Student: The target is an IDEAL domain-containing protein from Brochothrix. What is its binding site like?

Tutor: It combines an exposed strand and neighbouring loops with a helix bearing hydrophobic and charged side chains. All structures and binding outcomes here are predicted, not measured.

Student: The target sequence is: MLNITTAEKRDFLTWFLQHYRVHIPEVIILLDFLKNNDEVLESVHFVNDITRCERAMIVSTDNLDQEPFLFFKKHLVTTEPQKAFHDIRMHPEQAIYVQVDFPHALTSPEYVGVKEDNPYQMMQTLSNAERSEVNTFISETLRQERIADVTELINQALDEGNLDDFNEWTRVLKELKEISLAK

The starting minibinder, 66 residues long, is: DNFEIDLSSLSDEKRKTARVFVALIQLFRSKASSEEGTEEDRQILANLESALAEFLDRNGVKIRYN

This is the structural model for those sequences.
């Protein structure tokens, strides 16, 4: 179990705000609130991978070509830090996962020392196989959307009694499903 | 350049898929802009952005810009 203290998290945030510029003033206010509120800071978990986190934010500095702020909650993705700040004030005891992106984050001892996951594997081990996995994720997601569309077209053809369309779309559906099986 | 995506109309599976797209886009924006960034990284980023836009559109989800 990692024993990252509130003091270590506060030291990181103090260091970060001294050395890097955050584009949005409201994000600076939010980070300062986290730094100065022990109950909330105890519930803050710095991580590299927020993809499985239901309540999360990403903070990026102004010298990166990225969205400067993202907040994720179960049903929401927003760039507006005021919505994150409101949520945190209303639920200070609930875990929130924070990814901070800034130049040399992988090698900054102040950040590495407060992260709960191993950031080295995310950035330095992204292999050609992992890039291929991302490309496969893209193609499979869109293929499933096409299957759903064709299924609807088949249902429409049945409702309209259009045998030619039914035969065509049934053939297309079979081909879409067979592409997945062949690989 | 503020935006918001309301995912509440999506099934749990599709909501998770949309969040994976957004997280991967953020990751590849960082890699593509770095000195170590490759043309492959920039192409993957473009594909991710295009795929997210198509995925949201097919599912009737609109990006709100504020």
């Amino acid at each position: 179990m990692l024993n990252i203290t509130t003091a270590e998290k506060r030291d990181f945030l103090t260091w970060f705000l001294q050395h890097y510029r955050v584009h949005i003033p409201e994000v600076i206010i939010l980070l300062d609130f986290l730094k100065n509120n022990d109950e909330v800071l105890e519930s803050v978990h710095f991580v590299n991978d927020i993809t499985r986190c239901e309540r999360a934010m990403i903070v990026s500095t102004d010298n990166l070509d990225q969205e400067p702020f993202l907040f994720f909650k179960k049903h929401l993705v927003t760039t507006e830090p005021q919505k994150a700040f409101h949520d945190i004030r209303m639920h200070p005891e609930q875990a929130i996962y924070v990814q901070v992106d800034f130049p040399h984050a992988l090698t900054s001892p102040e950040y590495v020392g407060v992260k709960e996951d191993n950031p080295y594997q995310m950035m330095q081990t992204l292999s050609n196989a992992e890039r291929s996995e991302v490309n496969t994720f893209i193609s499979e997601t869109l293929r499933q959307e096409r299957i759903a569309d064709v299924t609807e077209l088949i249902n429409q053809a049945l409702d309209e009694g259009n045998l030619d369309d039914f035969n065509e779309w049934t053939r297309v559906l079979k081909e879409l499903k067979e592409i997945s099986l062949a690989k | 350049d503020n935006f918001e995506i309301d995912l509440s109309s999506l099934s749990d599976e599709k909501r998770k898929t949309a969040r994976v797209f957004v997280a991967l886009i953020q990751l590849f924006r960082s890699k593509a802009s770095s000195e170590e960034g490759t043309e492959e990284d920039r192409q993957i980023l473009a594909n991710l952005e295009s795929a997210l836009a198509e995925f949201l559109d097919r599912n009737g989800v609109k990006i709100r810009y504020n």

What happens on changing binder isoleucine 5 to phenylalanine, arginine 15 to histidine and aspartate 41 to threonine?

Tutor: That is expected to hurt. In the parent sequence, the best so far, Ile5 pairs with target Val77 through the backbone, Arg15 touches target Lys74 and His75, and Asp41 forms a salt bridge with target Arg131. No replacement holds a steady contact, and the binder shifts.

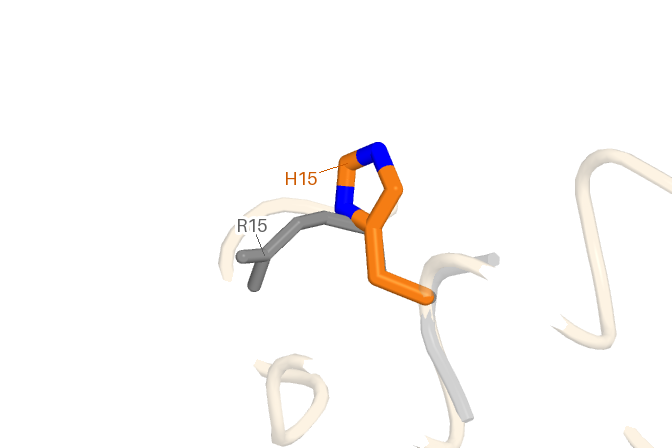
Arginine 15 to histidine, with the old side chain gray, the new one orange, and target residues blue whenever close enough to appear. Only one of the repeated predictions is pictured each time, with dashes for its possible hydrogen bonds; some don't hold up in repeat predictions, and the text doesn't count them.

Student: And serine 8 to threonine?

Tutor: The prediction is essentially unchanged, so serine stays. This loop position loses its contact with target His75, which apparently matters little.

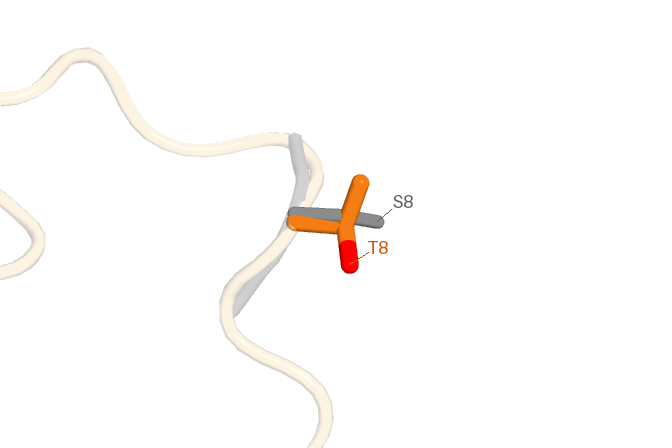
Serine 8 to threonine, with no target residue near enough to draw.

Student: What about arginine 19 to methionine, aspartate 41 to asparagine, alanine 51 to serine and asparagine 66 to tyrosine?

Tutor: A large predicted loss. The model cannot place this design reliably. Removing Arg19's hydrogen bond to the target Cys53 backbone, or Asp41's salt bridge, may contribute, but the changes cannot be separated.

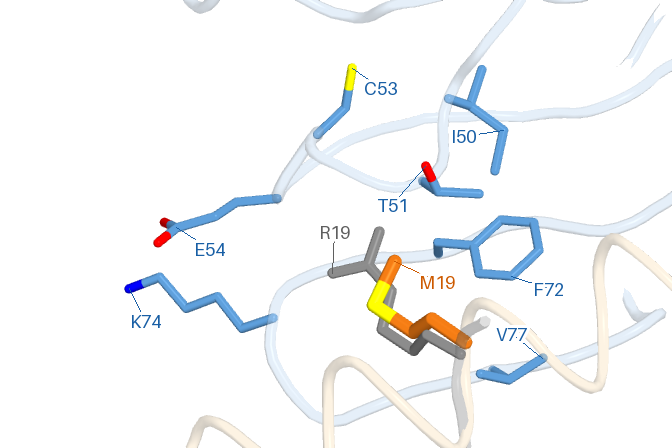
Arginine 19 to methionine, near target Cys53, Glu54 and Phe72.

Student: Phenylalanine 28 to valine, alone?

Tutor: It is less likely to bind, by the model. The ring, on the binder's first helix, spans target Leu126 and Val134. Valine reaches only Leu126 and the binder moves, suggesting that hydrophobic bulk here helps seat it.

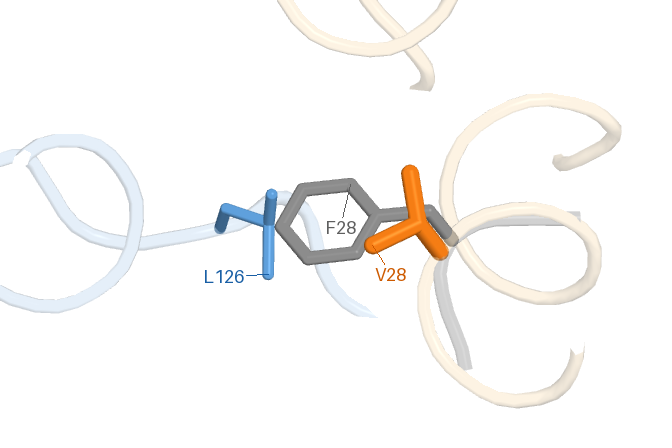
Phenylalanine 28 to valine, beside target Leu126.

Student: And glutamate 4 to tyrosine?

Tutor: A predicted gain, and this becomes the parent sequence. Glu4, on the binder's first strand, forms a salt bridge with target Lys83 but sits near the like-charged target Glu80. Tyrosine has no lasting contact, so the contacts do not readily explain the gain.

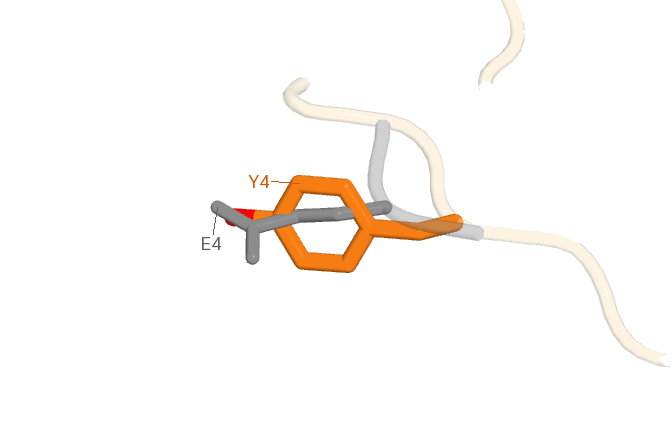
Glutamate 4 to tyrosine, with no target residue near enough to draw.

Student: How about glutamate 40 to glutamine, alanine 51 to leucine and glutamate 54 to proline?

Tutor: Together they are expected to hurt. On the binder's second helix, Leu51 adds contact with target Ile138, but position 40 leaves target Arg131 and position 54 leaves target Leu142. Proline, lacking a backbone hydrogen bond donor, may also disturb the helix.

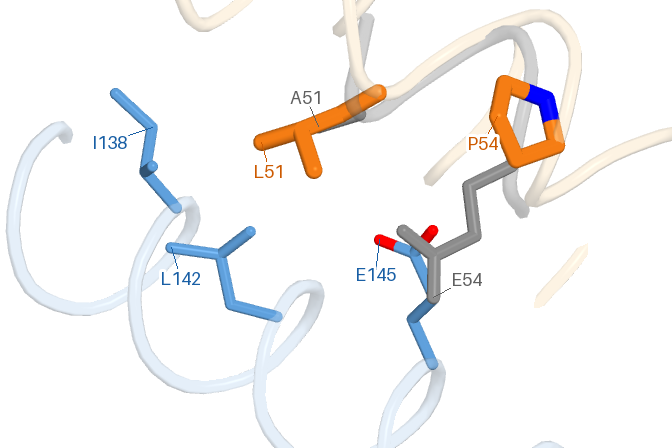
Alanine 51 to leucine and glutamate 54 to proline, with target Ile138, Leu142 and Glu145.

Student: Valine 20 to isoleucine, phenylalanine 21 to tyrosine and glutamate 40 to tyrosine?

Tutor: The predicted loss is large. Positions 20 and 21 keep their partners, including target Phe137, and Tyr40 adds a hydrogen bond to target Asn135. Binder Lys31 now approaches the positive target Arg131, but the contacts offer no clear explanation.

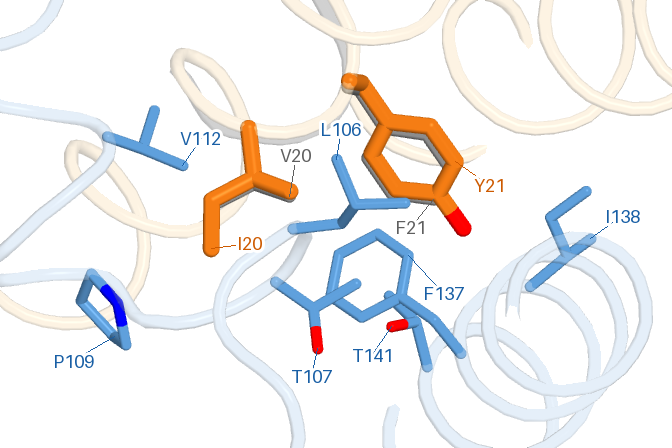
Valine 20 to isoleucine and phenylalanine 21 to tyrosine, with target Pro109, Val112, Phe137 and Thr141.

Student: What about phenylalanine 3 to tryptophan, serine 8 to threonine, valine 20 to isoleucine and lysine 31 to leucine?

Tutor: This is expected to help greatly, and all four enter the parent sequence. Where Phe3 has no stable contact in the previous parent, Trp3 lies against target Glu67, Leu70, Val77 and Thr79, hydrogen bonds to Glu67 and pairs with the Thr79 backbone. Ile20 meets target Thr51 and Phe137, while position 31 trades a hydrogen bond to target Gln124 for hydrophobic contact with target Leu126. This design alone cannot assign the credit.

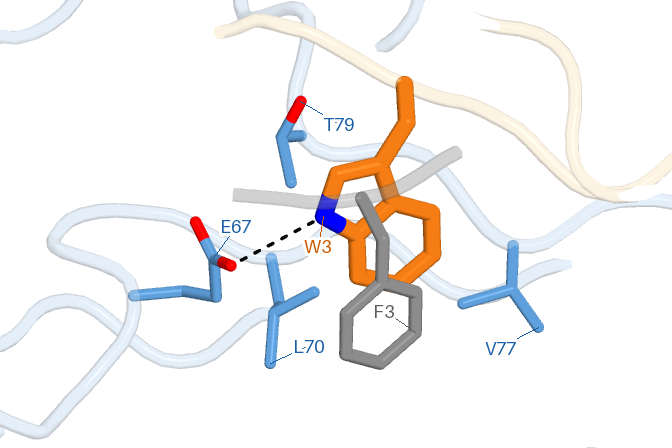
Phenylalanine 3 to tryptophan, with target Glu67, Leu70, Val77 and Thr79.

Student: And tryptophan 3 to leucine?

Tutor: By the model, binding becomes much less likely. Leucine keeps the backbone pairing with target Thr79 but loses target Glu67, Leu70 and Val77. This isolates tryptophan's value, which probably lies in its broad ring and hydrogen bond donor.

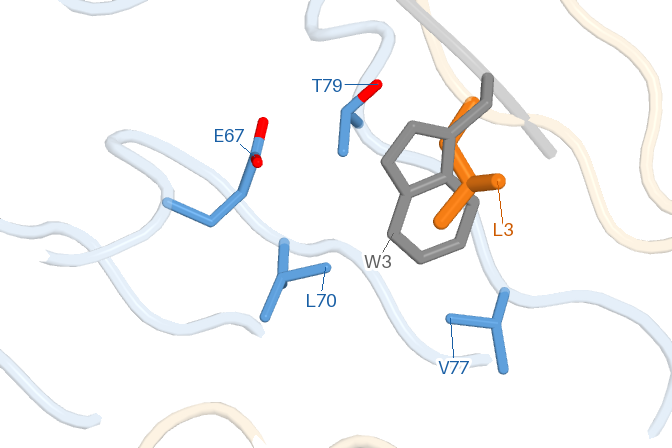
Tryptophan 3 to leucine, with target Glu67, Leu70, Val77 and Thr79.

Student: Aspartate 6 to leucine, glutamine 26 to lysine, serine 30 to threonine and glutamate 40 to asparagine?

Tutor: They bring a large predicted loss. Gln26 normally nestles against target Ile58 and Leu70 and hydrogen bonds to the target Glu67 backbone. Here the binder shifts, and Lys26 pairs with target Asp117 instead. A charge may suit the original spot poorly, though other changes accompany it.

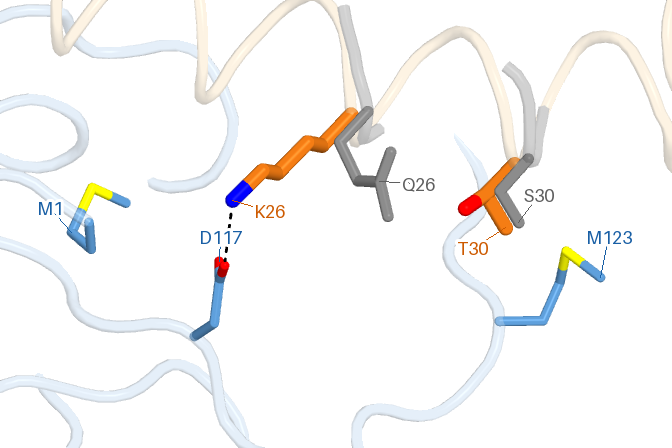
Glutamine 26 to lysine and serine 30 to threonine, with target Met1, Asp117 and Met123.

Student: How about tyrosine 4 to glutamate, arginine 29 to lysine and asparagine 59 to arginine?

Tutor: That is expected to hurt badly. Glu4 regains target Lys83, Lys29 lacks arginine's salt bridge to target Glu67, and position 59 swaps a hydrogen bond with target Glu145 for a salt bridge. These modest exchanges do not explain so large a drop.

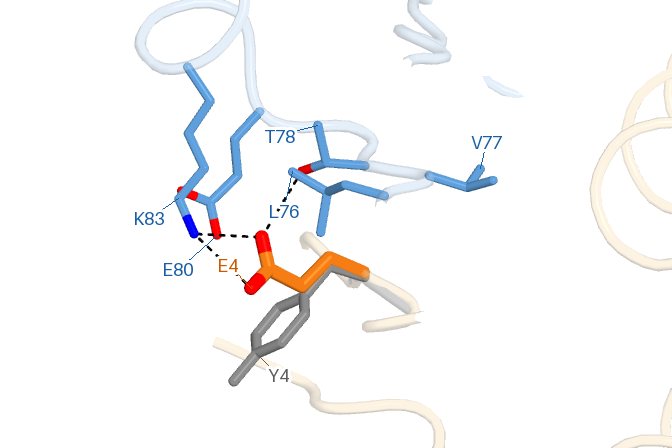
Tyrosine 4 to glutamate, with target Thr78, Glu80 and Lys83.

Student: Tyrosine 4 to asparagine, arginine 19 to tryptophan and glutamate 54 to methionine?

Tutor: This design is far less likely to bind, by the model. Asn4 gains hydrogen bonds and Met54 still touches target Leu142. Trp19, however, gives up arginine's salt bridge to target Glu54 and hydrogen bond to the target Lys74 backbone, a plausible cost.

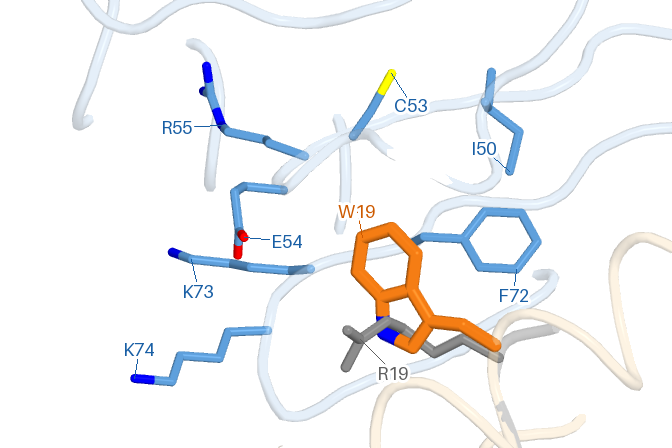
Arginine 19 to tryptophan, with target Cys53, Glu54, Phe72 and Lys73.

Student: And arginine 15 to alanine, alanine 23 to leucine and asparagine 59 to arginine?

Tutor: A steep predicted loss. Ala15 still touches target His75 without the hydrogen bond, and Arg59 again pairs with target Glu145. Ala23 fits against target Thr51 and Phe72, whereas leucine leaves Phe72 for target Ile50, perhaps for lack of room.

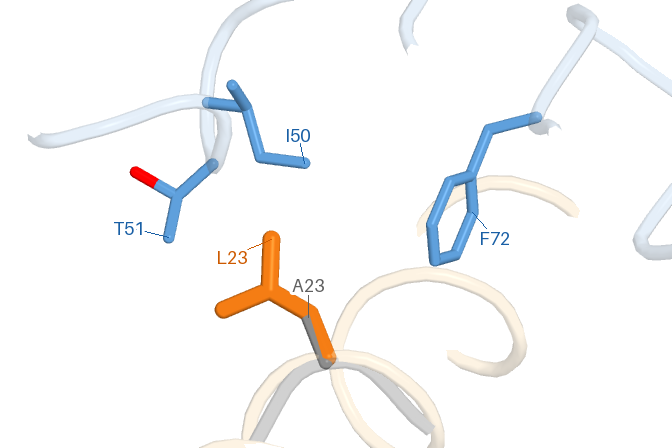
Alanine 23 to leucine, with target Ile50, Thr51 and Phe72.

Student: What does tyrosine 4 to glutamate do alone?

Tutor: It makes little predicted difference, so tyrosine stays. Both now touch target Leu76 and Thr78, and glutamate's attraction to target Lys83 may offset repulsion from target Glu80. Tyrosine's earlier advantage seems to depend on the surrounding sequence.

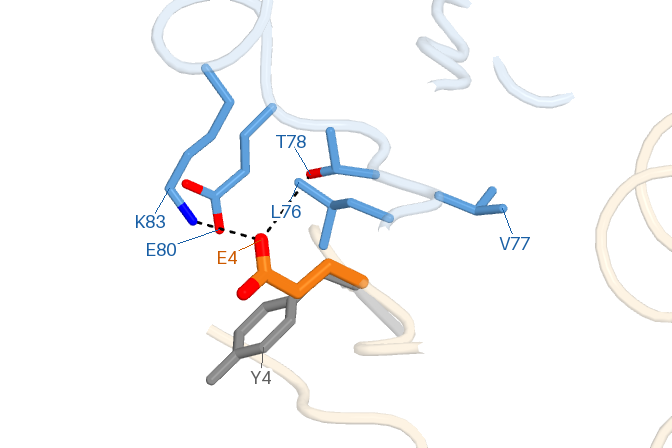
Tyrosine 4 to glutamate, with target Leu76, Thr78, Glu80 and Lys83.

Student: Isoleucine 5 to tyrosine, glutamine 26 to valine, leucine 31 to tyrosine and aspartate 41 to serine?

Tutor: These are expected to hurt severely. No trustworthy placement emerges, so the new contacts are unknown. Valine cannot make Gln26's side-chain hydrogen bonds, nor serine Asp41's salt bridge, and either could matter.

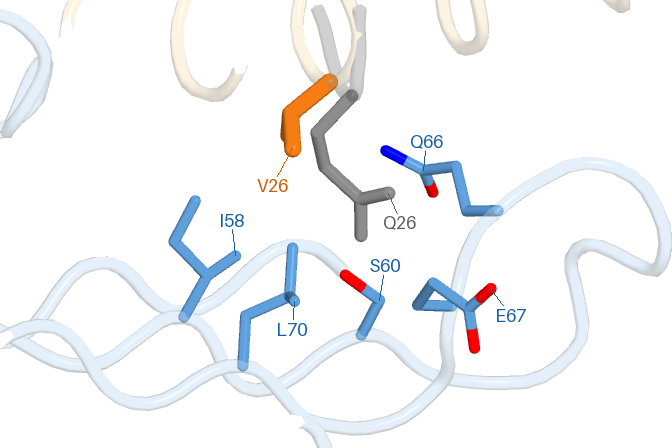
Glutamine 26 to valine, overlaid on the parent's placement near target Ile58, Ser60, Gln66, Glu67 and Leu70.

Student: What about tyrosine 4 to glutamate, arginine 15 to alanine and arginine 29 to lysine?

Tutor: A predicted gain, and all three are kept. Glu4 pairs with target Lys83, and Lys29 trades the salt bridge to target Glu67 for a hydrogen bond to the target Asp65 backbone. Ala15 removes a positive charge beside target Lys74, against which binder Asp12 and Arg19 now settle. Reduced repulsion may help, though no design isolates it. These changes also occur in two heavily losing designs that share Arg59, casting suspicion on that arginine.

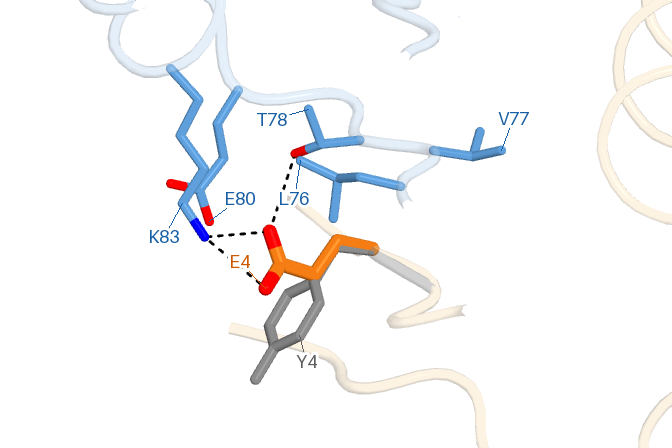
Tyrosine 4 to glutamate, beside target Leu76, Thr78, Glu80 and Lys83.

Student: Which design ranks best overall?

Tutor: That one, a large predicted gain over the start, with a confidently modelled interface. It carries Trp3, Thr8, Ala15, Ile20, Lys29 and Leu31, with position 4 back at glutamate.

Its sequence is: DNWEIDLTSLSDEKAKTARIFVALIQLFKSLASSEEGTEEDRQILANLESALAEFLDRNGVKIRYN

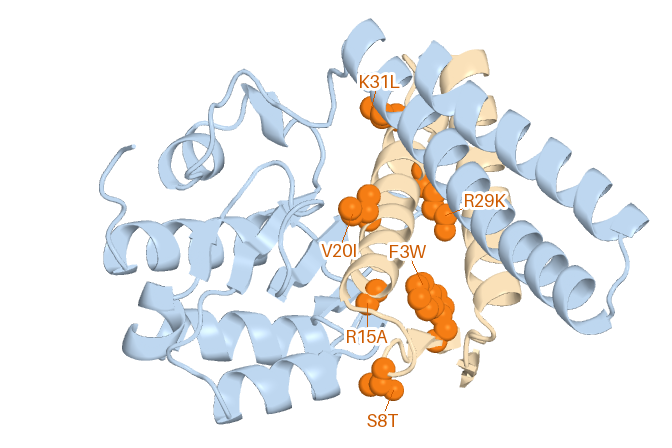
The whole complex, with the target pale blue, the binder pale orange and side chains differing from the start as orange spheres.

Student: So what does this target want from a binder?

Tutor: The predictions favor backbone pairing along target His75 to Thr79, with tryptophan at binder position 3 and either tyrosine or glutamate at 4. They favor a bulky hydrophobic residue at 28, against target Leu126 and Val134, while binder Ile20, Phe21, Leu24, Leu48 and Phe55 cover the target helix. Less certainly, since the evidence comes from combined changes, they favor binder Arg19, Gln26 and Asp41 for polar contacts, leucine at 31, and small residues at 15 and 23. They disfavor shrinking position 3 or 28, and possibly proline in the second helix or arginine at 59, despite its salt bridge.